Nanobody mutations against an Enterobacterales acyl-CoA dehydrogenase

The nanobody covers a patch of strands and adjoining loops on an Enterobacterales acyl-CoA dehydrogenase, a surface that mixes hydrophobic, polar and charged side chains. Nothing here was measured: all structures and effects on binding are a model's predictions.

Target sequence, possibly a single domain: MKLLTVLPLMILCFSAKASDFKKINGIISLYQSKNQTTFSINSSLGTTSGVCEIGGELTLIDARKGQRNRWVYSDQSSMCVVLISELDNGAMQVISKDCDKYCGVTSIGSINGTYNK

Starting nanobody: EVQLVESGGGVVQPGGSLRLSCAASGFTFRIVMMYWYRQAAGIERELIAAINLKGSTTYVDSVKGRFTISRDNSENTMYLQMNSLRAEDTGLYYCATIAIGEGDRIERYWGQGTLVTVSS

Predicted starting complex, target first:
């Protein structure tokens, strides 16, 4: 009889926390580790629209009054900027500029808004 | 009153060098990504180099190894060192940024441009 001796592969990503936040027709996922925060957004304007898909490395910047944390994503291949603010109530407010290249024509603007847990 | 002012353009021979500067004011320089674009006659501006707030850099293939972008946050100034210049590098060079203002407003800004001419 062979004893299964495969040690369970412990998730070495316990320092990387995944958190999902949602709005109508959109989801943002944040992936936090001690040295890095990344995000991904999938959004649309409805069941018949195209989709926006964007993600990358976030840089922490100074938070304003009413915010716990604030991050910026800057696209190195364009002038696309995404500003993500964690509000005191835990919601994520997302504002963007010049990010249309990540969207189908019928989904432009859908990444913006307030995403809740 | 965001201002971006480019300088250092001029006429050089192929194989020559120029150093461009972009003086910035009216926003918090150290927290934004900075960009160099160029525009040859009759074509759209093209991104050629970018530098993030941590100093990490990106280049398009046509300038990689010849151009070096850098920033000095204490002087609110970005630079482009251009070496081994070629005729196809001729164009108007712009610095650009997206600044984050009050109320988390995000706005795009361009300088007026500085002309680089590479000719025999």
């Amino acid at each position: 009889m062979k004893l299964l001796t495969v040690l369970p592969l412990m998730i070495l990503c316990f320092s990387a926390k995944a958190s999902d936040f949602k709005k109508i027709n959109g989801i943002i996922s944040l992936y936090q580790s001690k040295n890095q925060t990344t995000f991904s957004i999938n959004s649309s304007l409805g069941t018949t629209s195209g989709v926006c898909e964007i993600g990358g490395e976030l840089t922490l910047i100074d938070a304003r009054k009413g915010q716990r944390n604030r991050w910026v994503y800057s696209d190195q291949s364009s002038m696309c900027v995404v500003l993500i603010s964690e509000l005191d109530n835990g919601a994520m407010q997302v504002i963007s500029k010049d990010c249309d290249k990540y969207c189908g024509v019928t989904s432009i603007g859908s990444i913006n808004g307030t995403y809740n847990k | 009153e965001v201002q971006l002012v480019e300088s250092g353009g001029g006429v050089v021979q192929p194989g020559g060098s120029l150093r461009l500067s972009c003086a910035a004011s009216g926003f918090t320089f150290r927290i934004v990504m900075m960009y160099w674009y160029r525009q040859a006659a009759g074509i759209e501006r093209e991104l050629i180099a970018a530098i993030n707030l941590k100093g990490s850099t990106t280049y398009v293939d046509s300038v990689k190894g010849r151009f070096t972008i850098s920033r000095d946050n204490s002087e609110n100034t970005m630079y482009l060192q251009m070496n081994s210049l070629r005729a196809e590098d001729t164009g108007l060079y712009y610095c650009a940024t997206i600044a984050i203002g009050e109320g988390d407003r995000i706005e795009r800004y361009w300088g007026q441009g500085t002309l680089v001419t590479v000719s025999s």

Numbering is sequential along each chain, not by an antibody scheme, and residues are the binder's unless marked as the target's. Each mutant is made from and compared with the parent, the best design so far.

M33→H + G103→Y + D104→L is predicted to be severely damaging. In the parent, M33 in CDR1 rests against target S74, D75 and Q76, while D104 in CDR3 forms salt bridges with target R64 and R70. Leucine cannot pair with arginine in this way, a plausible cost, but the mutant cannot be placed reliably on the target.

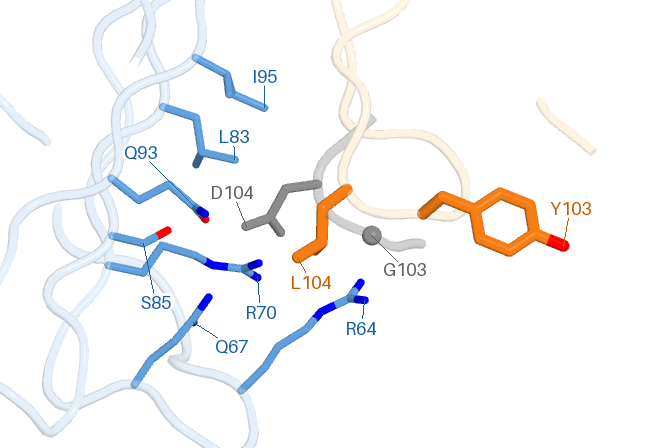
D104→L and G103→Y near target R64, Q67 and R70, with old side chains gray, new ones orange and target residues blue. The close-ups each come from a single predicted structure, whose polar contacts are dashed; only those that persist from model to model count as bonds in the text.

I98→W + D104→T, both in CDR3, is predicted to weaken binding greatly, and no dependable complex emerges. Threonine removes the charge facing the target arginines, and tryptophan may be too large for the place I98 occupies against target M79 and V81.

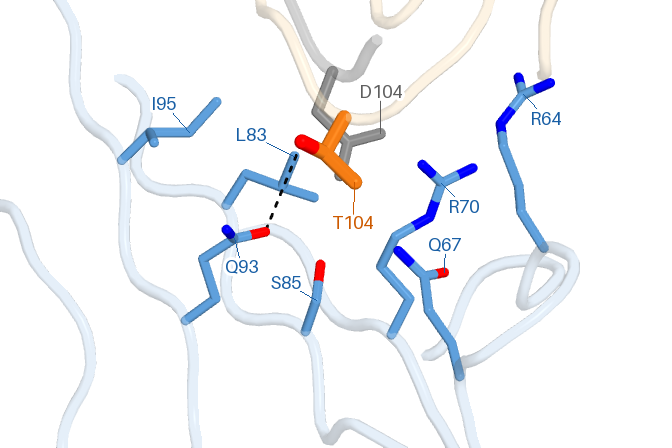
D104→T beside target R64, R70 and S85.

For D104→W + R108→I, the prediction is heavy damage, with the binding geometry uncertain. These CDR3 mutations remove the partners of target R64 and R70 and of target D98, respectively. Every mutant so far replaces D104, which suggests that the aspartate matters without isolating it.

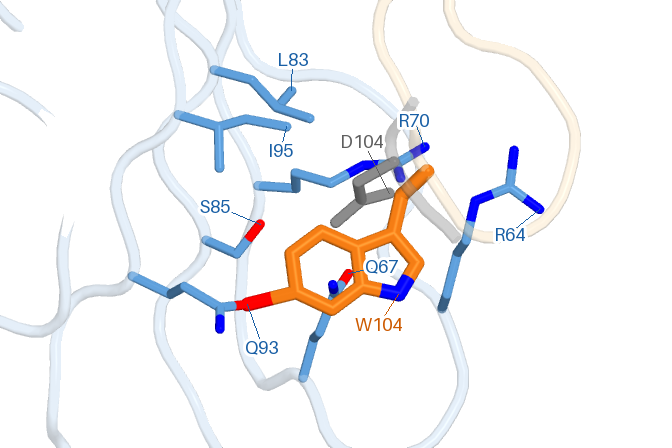
D104→W among target R64, R70 and L83.

S56→M + G103→H + I106→V is predicted to be tolerated, without gain, so the parent stays. Positions 56 in CDR2 and 103 in CDR3 hardly engage the target before or after. The shorter V106 keeps target I95 and K97 but gives up target V81 and S96, perhaps offset by new packing from A96 and I98.

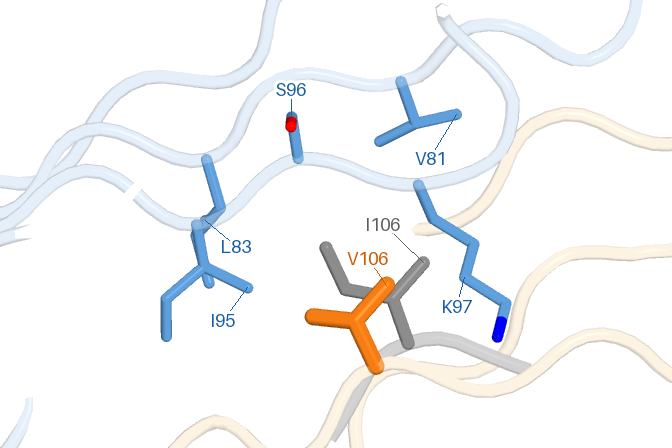
I106→V with target V81, I95 and K97.

M33→I + I98→V is predicted to strengthen binding greatly and becomes the parent. I33 still lies against target S74 and Q76, though no longer D75, and V98 retains target M79 and V81. N52 gains a hydrogen bond to target Q76, while D104 loses one to target S85. Compact, branched side chains may sit more comfortably here, but the contacts hardly explain so large a gain.

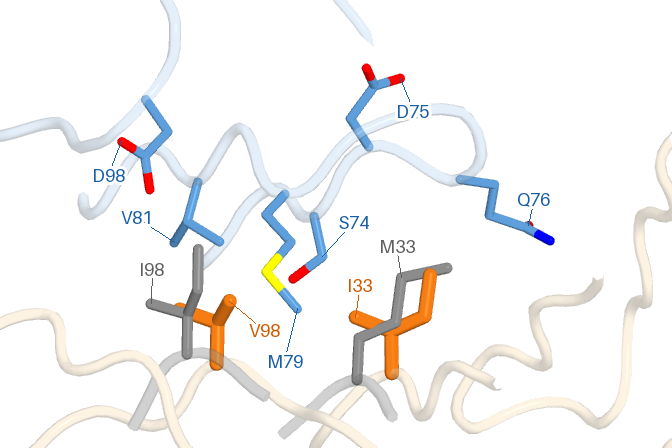
M33→I and I98→V against target S74, Q76, M79 and V81.

V98→I + G101→L leaves predicted binding about the same and is not kept. I98 reaches target K97 as well as M79 and V81, and L101 in CDR3 only grazes target R64. Restoring isoleucine at little apparent cost hints that I33 supplies the preceding gain, although L101 could be compensating.

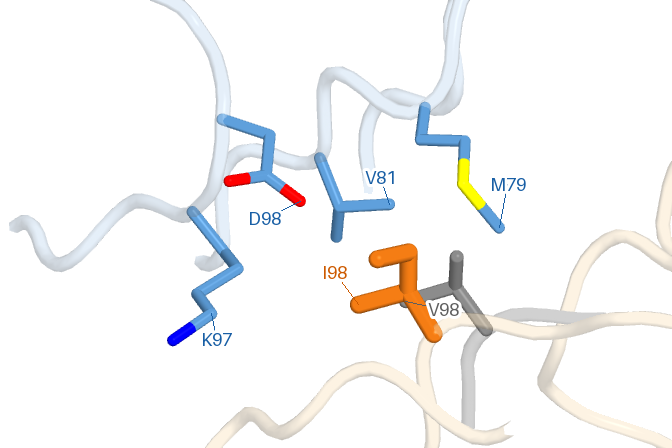
V98→I near target M79, V81 and K97.

With A50→H + R108→G, binding is predicted to weaken sharply. Position 50 in CDR2 only brushes target Q76 either way. Glycine surrenders R108's packing against target M79 and its salt bridge to target D98, and hydrogen bonds from Y35 to the target D75 backbone and from N52 to target Q76 also disappear. The missing side chain is a likely cause, though histidine may disturb its neighbours.

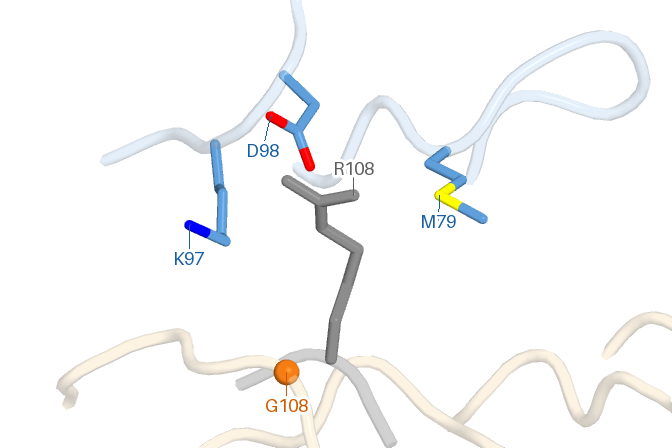
R108→G beside target M79, K97 and D98.

I33→T + A50→L + A96→Y is predicted to be very damaging. The larger L50 and Y96, in CDR2 and CDR3, now press against target Q76 and M79 respectively, but T33 loses most of isoleucine's contact. Y35 lets go of its hydrogen bond to target D75, and framework Y37 leaves target M79. The added bulk may displace existing contacts on this target loop.

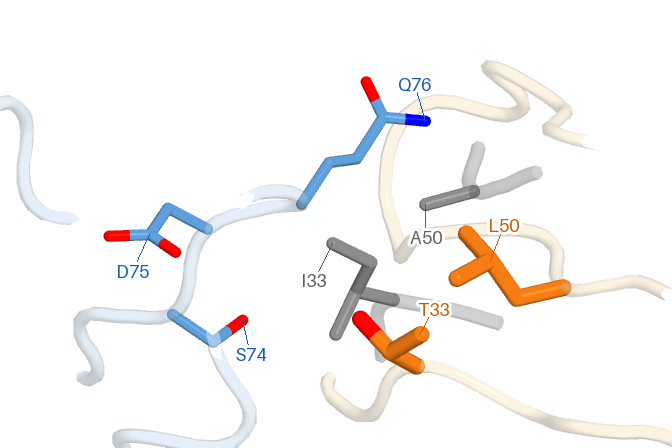
I33→T and A50→L along target S74, D75 and Q76.

Y35→A + S56→M + G103→N is predicted to weaken binding. Y35 in CDR1 hydrogen-bonds to the backbone of target D75 and S78, whereas alanine keeps only the contact with target M79. M56 trades a backbone hydrogen bond to target Q76 for packing. Since M56 and another replacement at 103 were tolerated earlier, losing the tyrosine is the likeliest cause.

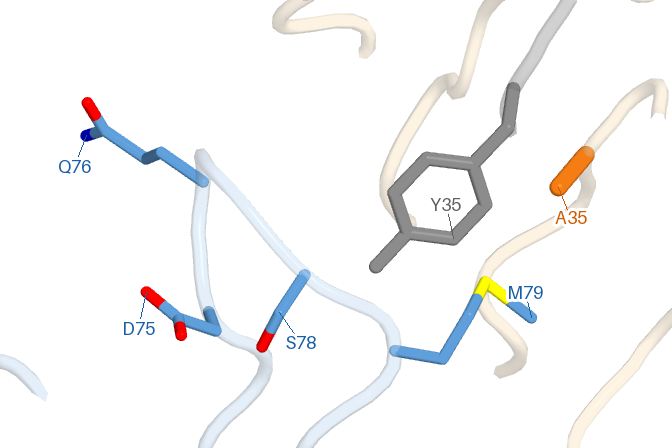
Y35→A facing target D75, S78 and M79.

K54→Y + T97→L + I100→D brings a large predicted loss of binding. In CDR2, Y54 exchanges a salt bridge with target E57 for contacts with target I61 and D62. In CDR3, D100 leaves target L83 to pair with target R64 and R70. The nanobody shifts and Y35 loses its hydrogen bonds to the target backbone, so the new salt bridges seem to come at the expense of the wider fit.

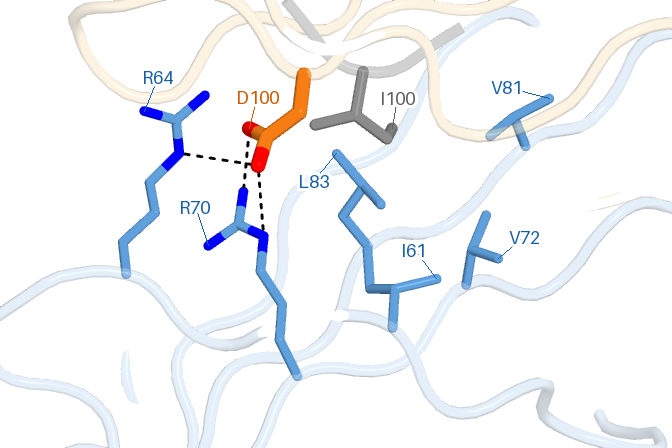
I100→D among target R64, R70 and L83.

T28→N + K54→R + R108→D is predicted to be advantageous and is carried forward as the parent. N28 in CDR1 makes no lasting contact, and R54 preserves the salt bridge to target E57. D108 still lies against target M79 and now pairs with target K97, despite the like charge of target D98 nearby. These adjacent, opposite target charges apparently offer a partner to either sign, though no single mutation can be credited.

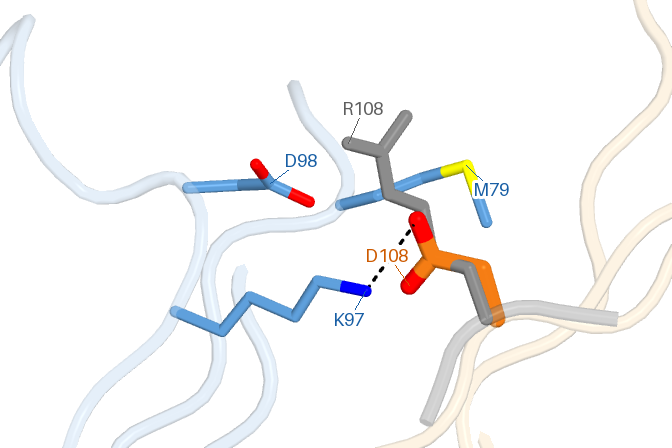
R108→D with target M79, K97 and D98.

T97→A + I106→Y, both in CDR3, is predicted to do severe damage. Position 97 stays marginal, and Y106 adds hydrogen bonds to the backbone of target L83 and I95. However, Y37 and V98 both lose target M79, suggesting that fitting the ring pulls the nanobody away from that methionine.

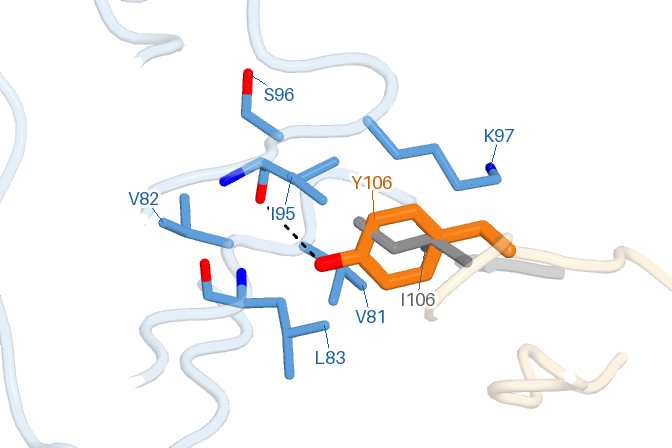
I106→Y along target V81, L83, I95 and K97.

For A96→L + I106→T, much weaker binding is predicted, and the model finds no trustworthy placement. In the parent, A96 meets target M79 and I106 spans target V81, L83 and I95 through K97. Leucine may crowd the methionine, and threonine puts a hydroxyl on a largely hydrophobic patch.

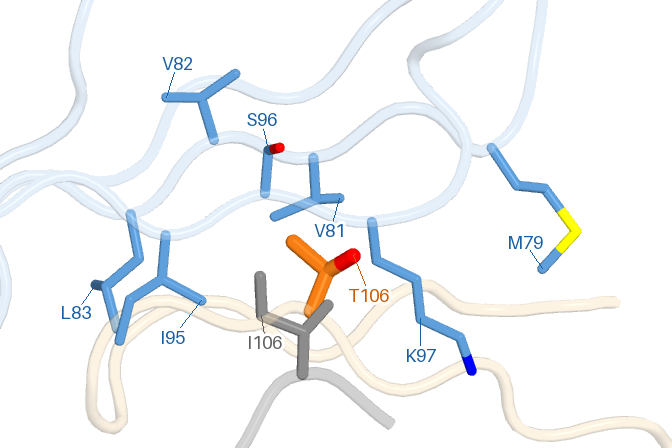
I106→T near target V81, L83 and I95, with the mutant laid onto the parent's pose.

I33→Q + I100→L + D104→L is predicted to be damaging. Q33 gains a hydrogen bond to the target D75 backbone as Y35 loses its own. L100 no longer rests on target V72 and L83, and L104 forfeits the salt bridges to target R64 and R70 and the hydrogen bond to target Q67. Both shape and charge probably contribute.

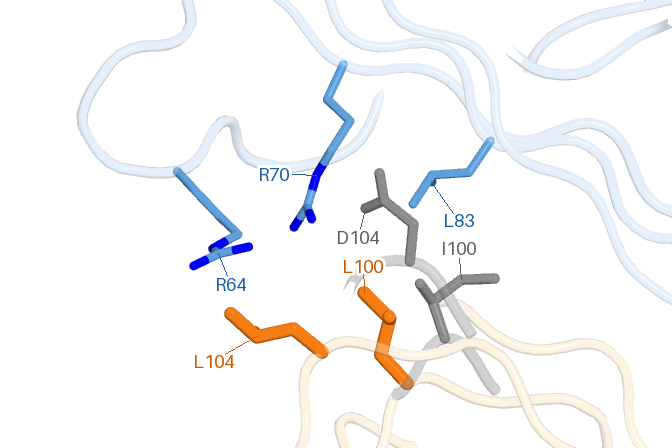
D104→L and I100→L near target R64, R70 and L83, with the parent laid onto the mutant's pose.

N52→D + G101→L is predicted to strengthen binding, making this mutant the parent. D52 in CDR2 hydrogen-bonds to target Q76 as asparagine did, and L101 has no stable contact. Nearby, L53 gains packing against target T59 and V72, and R54 against target T59, while some other contacts lapse. CDR2 may settle better, but the mutated residues' own contacts do not explain the gain.

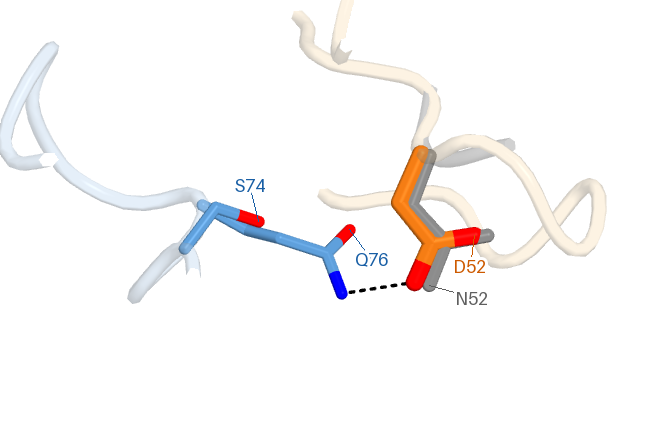
N52→D beside target S74 and Q76, with the earlier binder laid onto the mutant's pose.

R30→I + T58→S is predicted to be neutral, and the parent is unchanged. Position 30 in CDR1 has no steady partner either way. In CDR2, serine retains a hydroxyl and hydrogen-bonds to the backbone of target Q76, which may be why it can stand in for threonine.

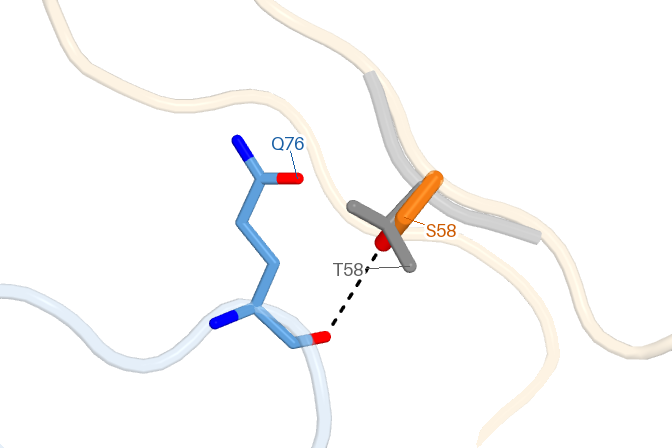
T58→S next to target Q76.

With L53→Y + T58→N + G103→Y, binding is predicted to weaken. Y53 gains a hydrogen bond to target T59 but loses target V72, and N58 touches target Q76 without the former hydrogen bond. Y103 only skims target R64, while neighbouring D104 loses its bond to target S85. Any of these losses could contribute.

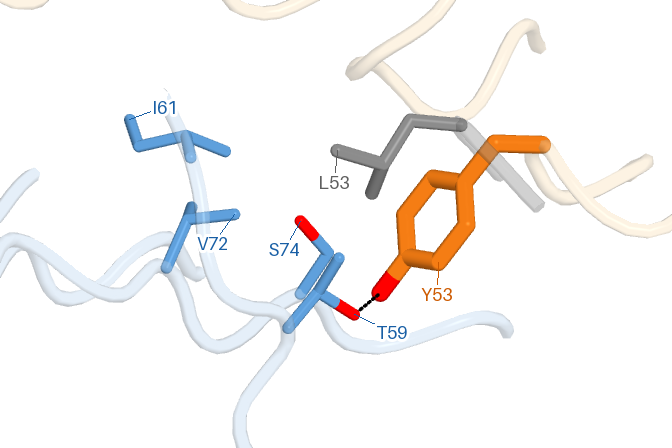
L53→Y among target T59, I61 and V72.

The best design overall is the parent formed by N52→D + G101→L. Relative to the start it carries T28→N + M33→I + N52→D + K54→R + I98→V + G101→L + R108→D, and it is predicted to bind far better, with a confidently modelled interface.

Final nanobody: EVQLVESGGGVVQPGGSLRLSCAASGFNFRIVIMYWYRQAAGIERELIAAIDLRGSTTYVDSVKGRFTISRDNSENTMYLQMNSLRAEDTGLYYCATVAILEGDRIEDYWGQGTLVTVSS

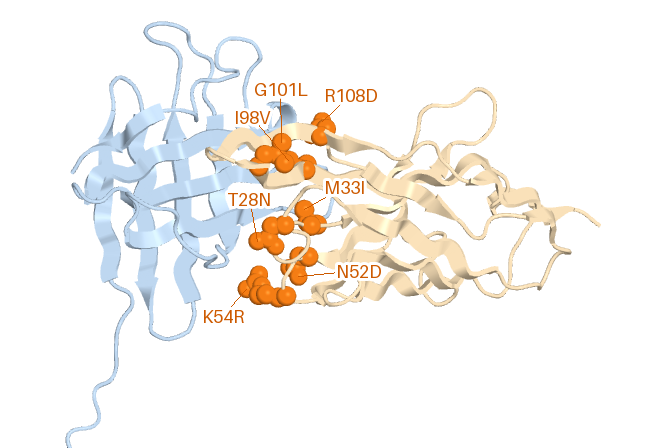
The final complex, with the target pale blue, the binder pale orange and side chains that differ from the start as orange spheres.

The predictions favor modest hydrophobic side chains over target M79, V81, L83 and I95: alanine at 96, valine or isoleucine at 98 and 106, and isoleucine at 100. Along target S74 through M79, they favor isoleucine at 33, tyrosines at 35 and 37, and small hydrogen-bonding residues at 52 and 58 facing target Q76. The preferred charges are aspartate at 104 for target R64 and R70, a basic residue at 54 for target E57, and a charged residue at 108 beside target K97 and D98. Mutants that remove D104 or Y35, or add bulk such as aromatic rings at 50, 96, 98 or 106, fare poorly, although each carries other mutations too. New contacts are disfavored when they cost the hold on the target loop around M79.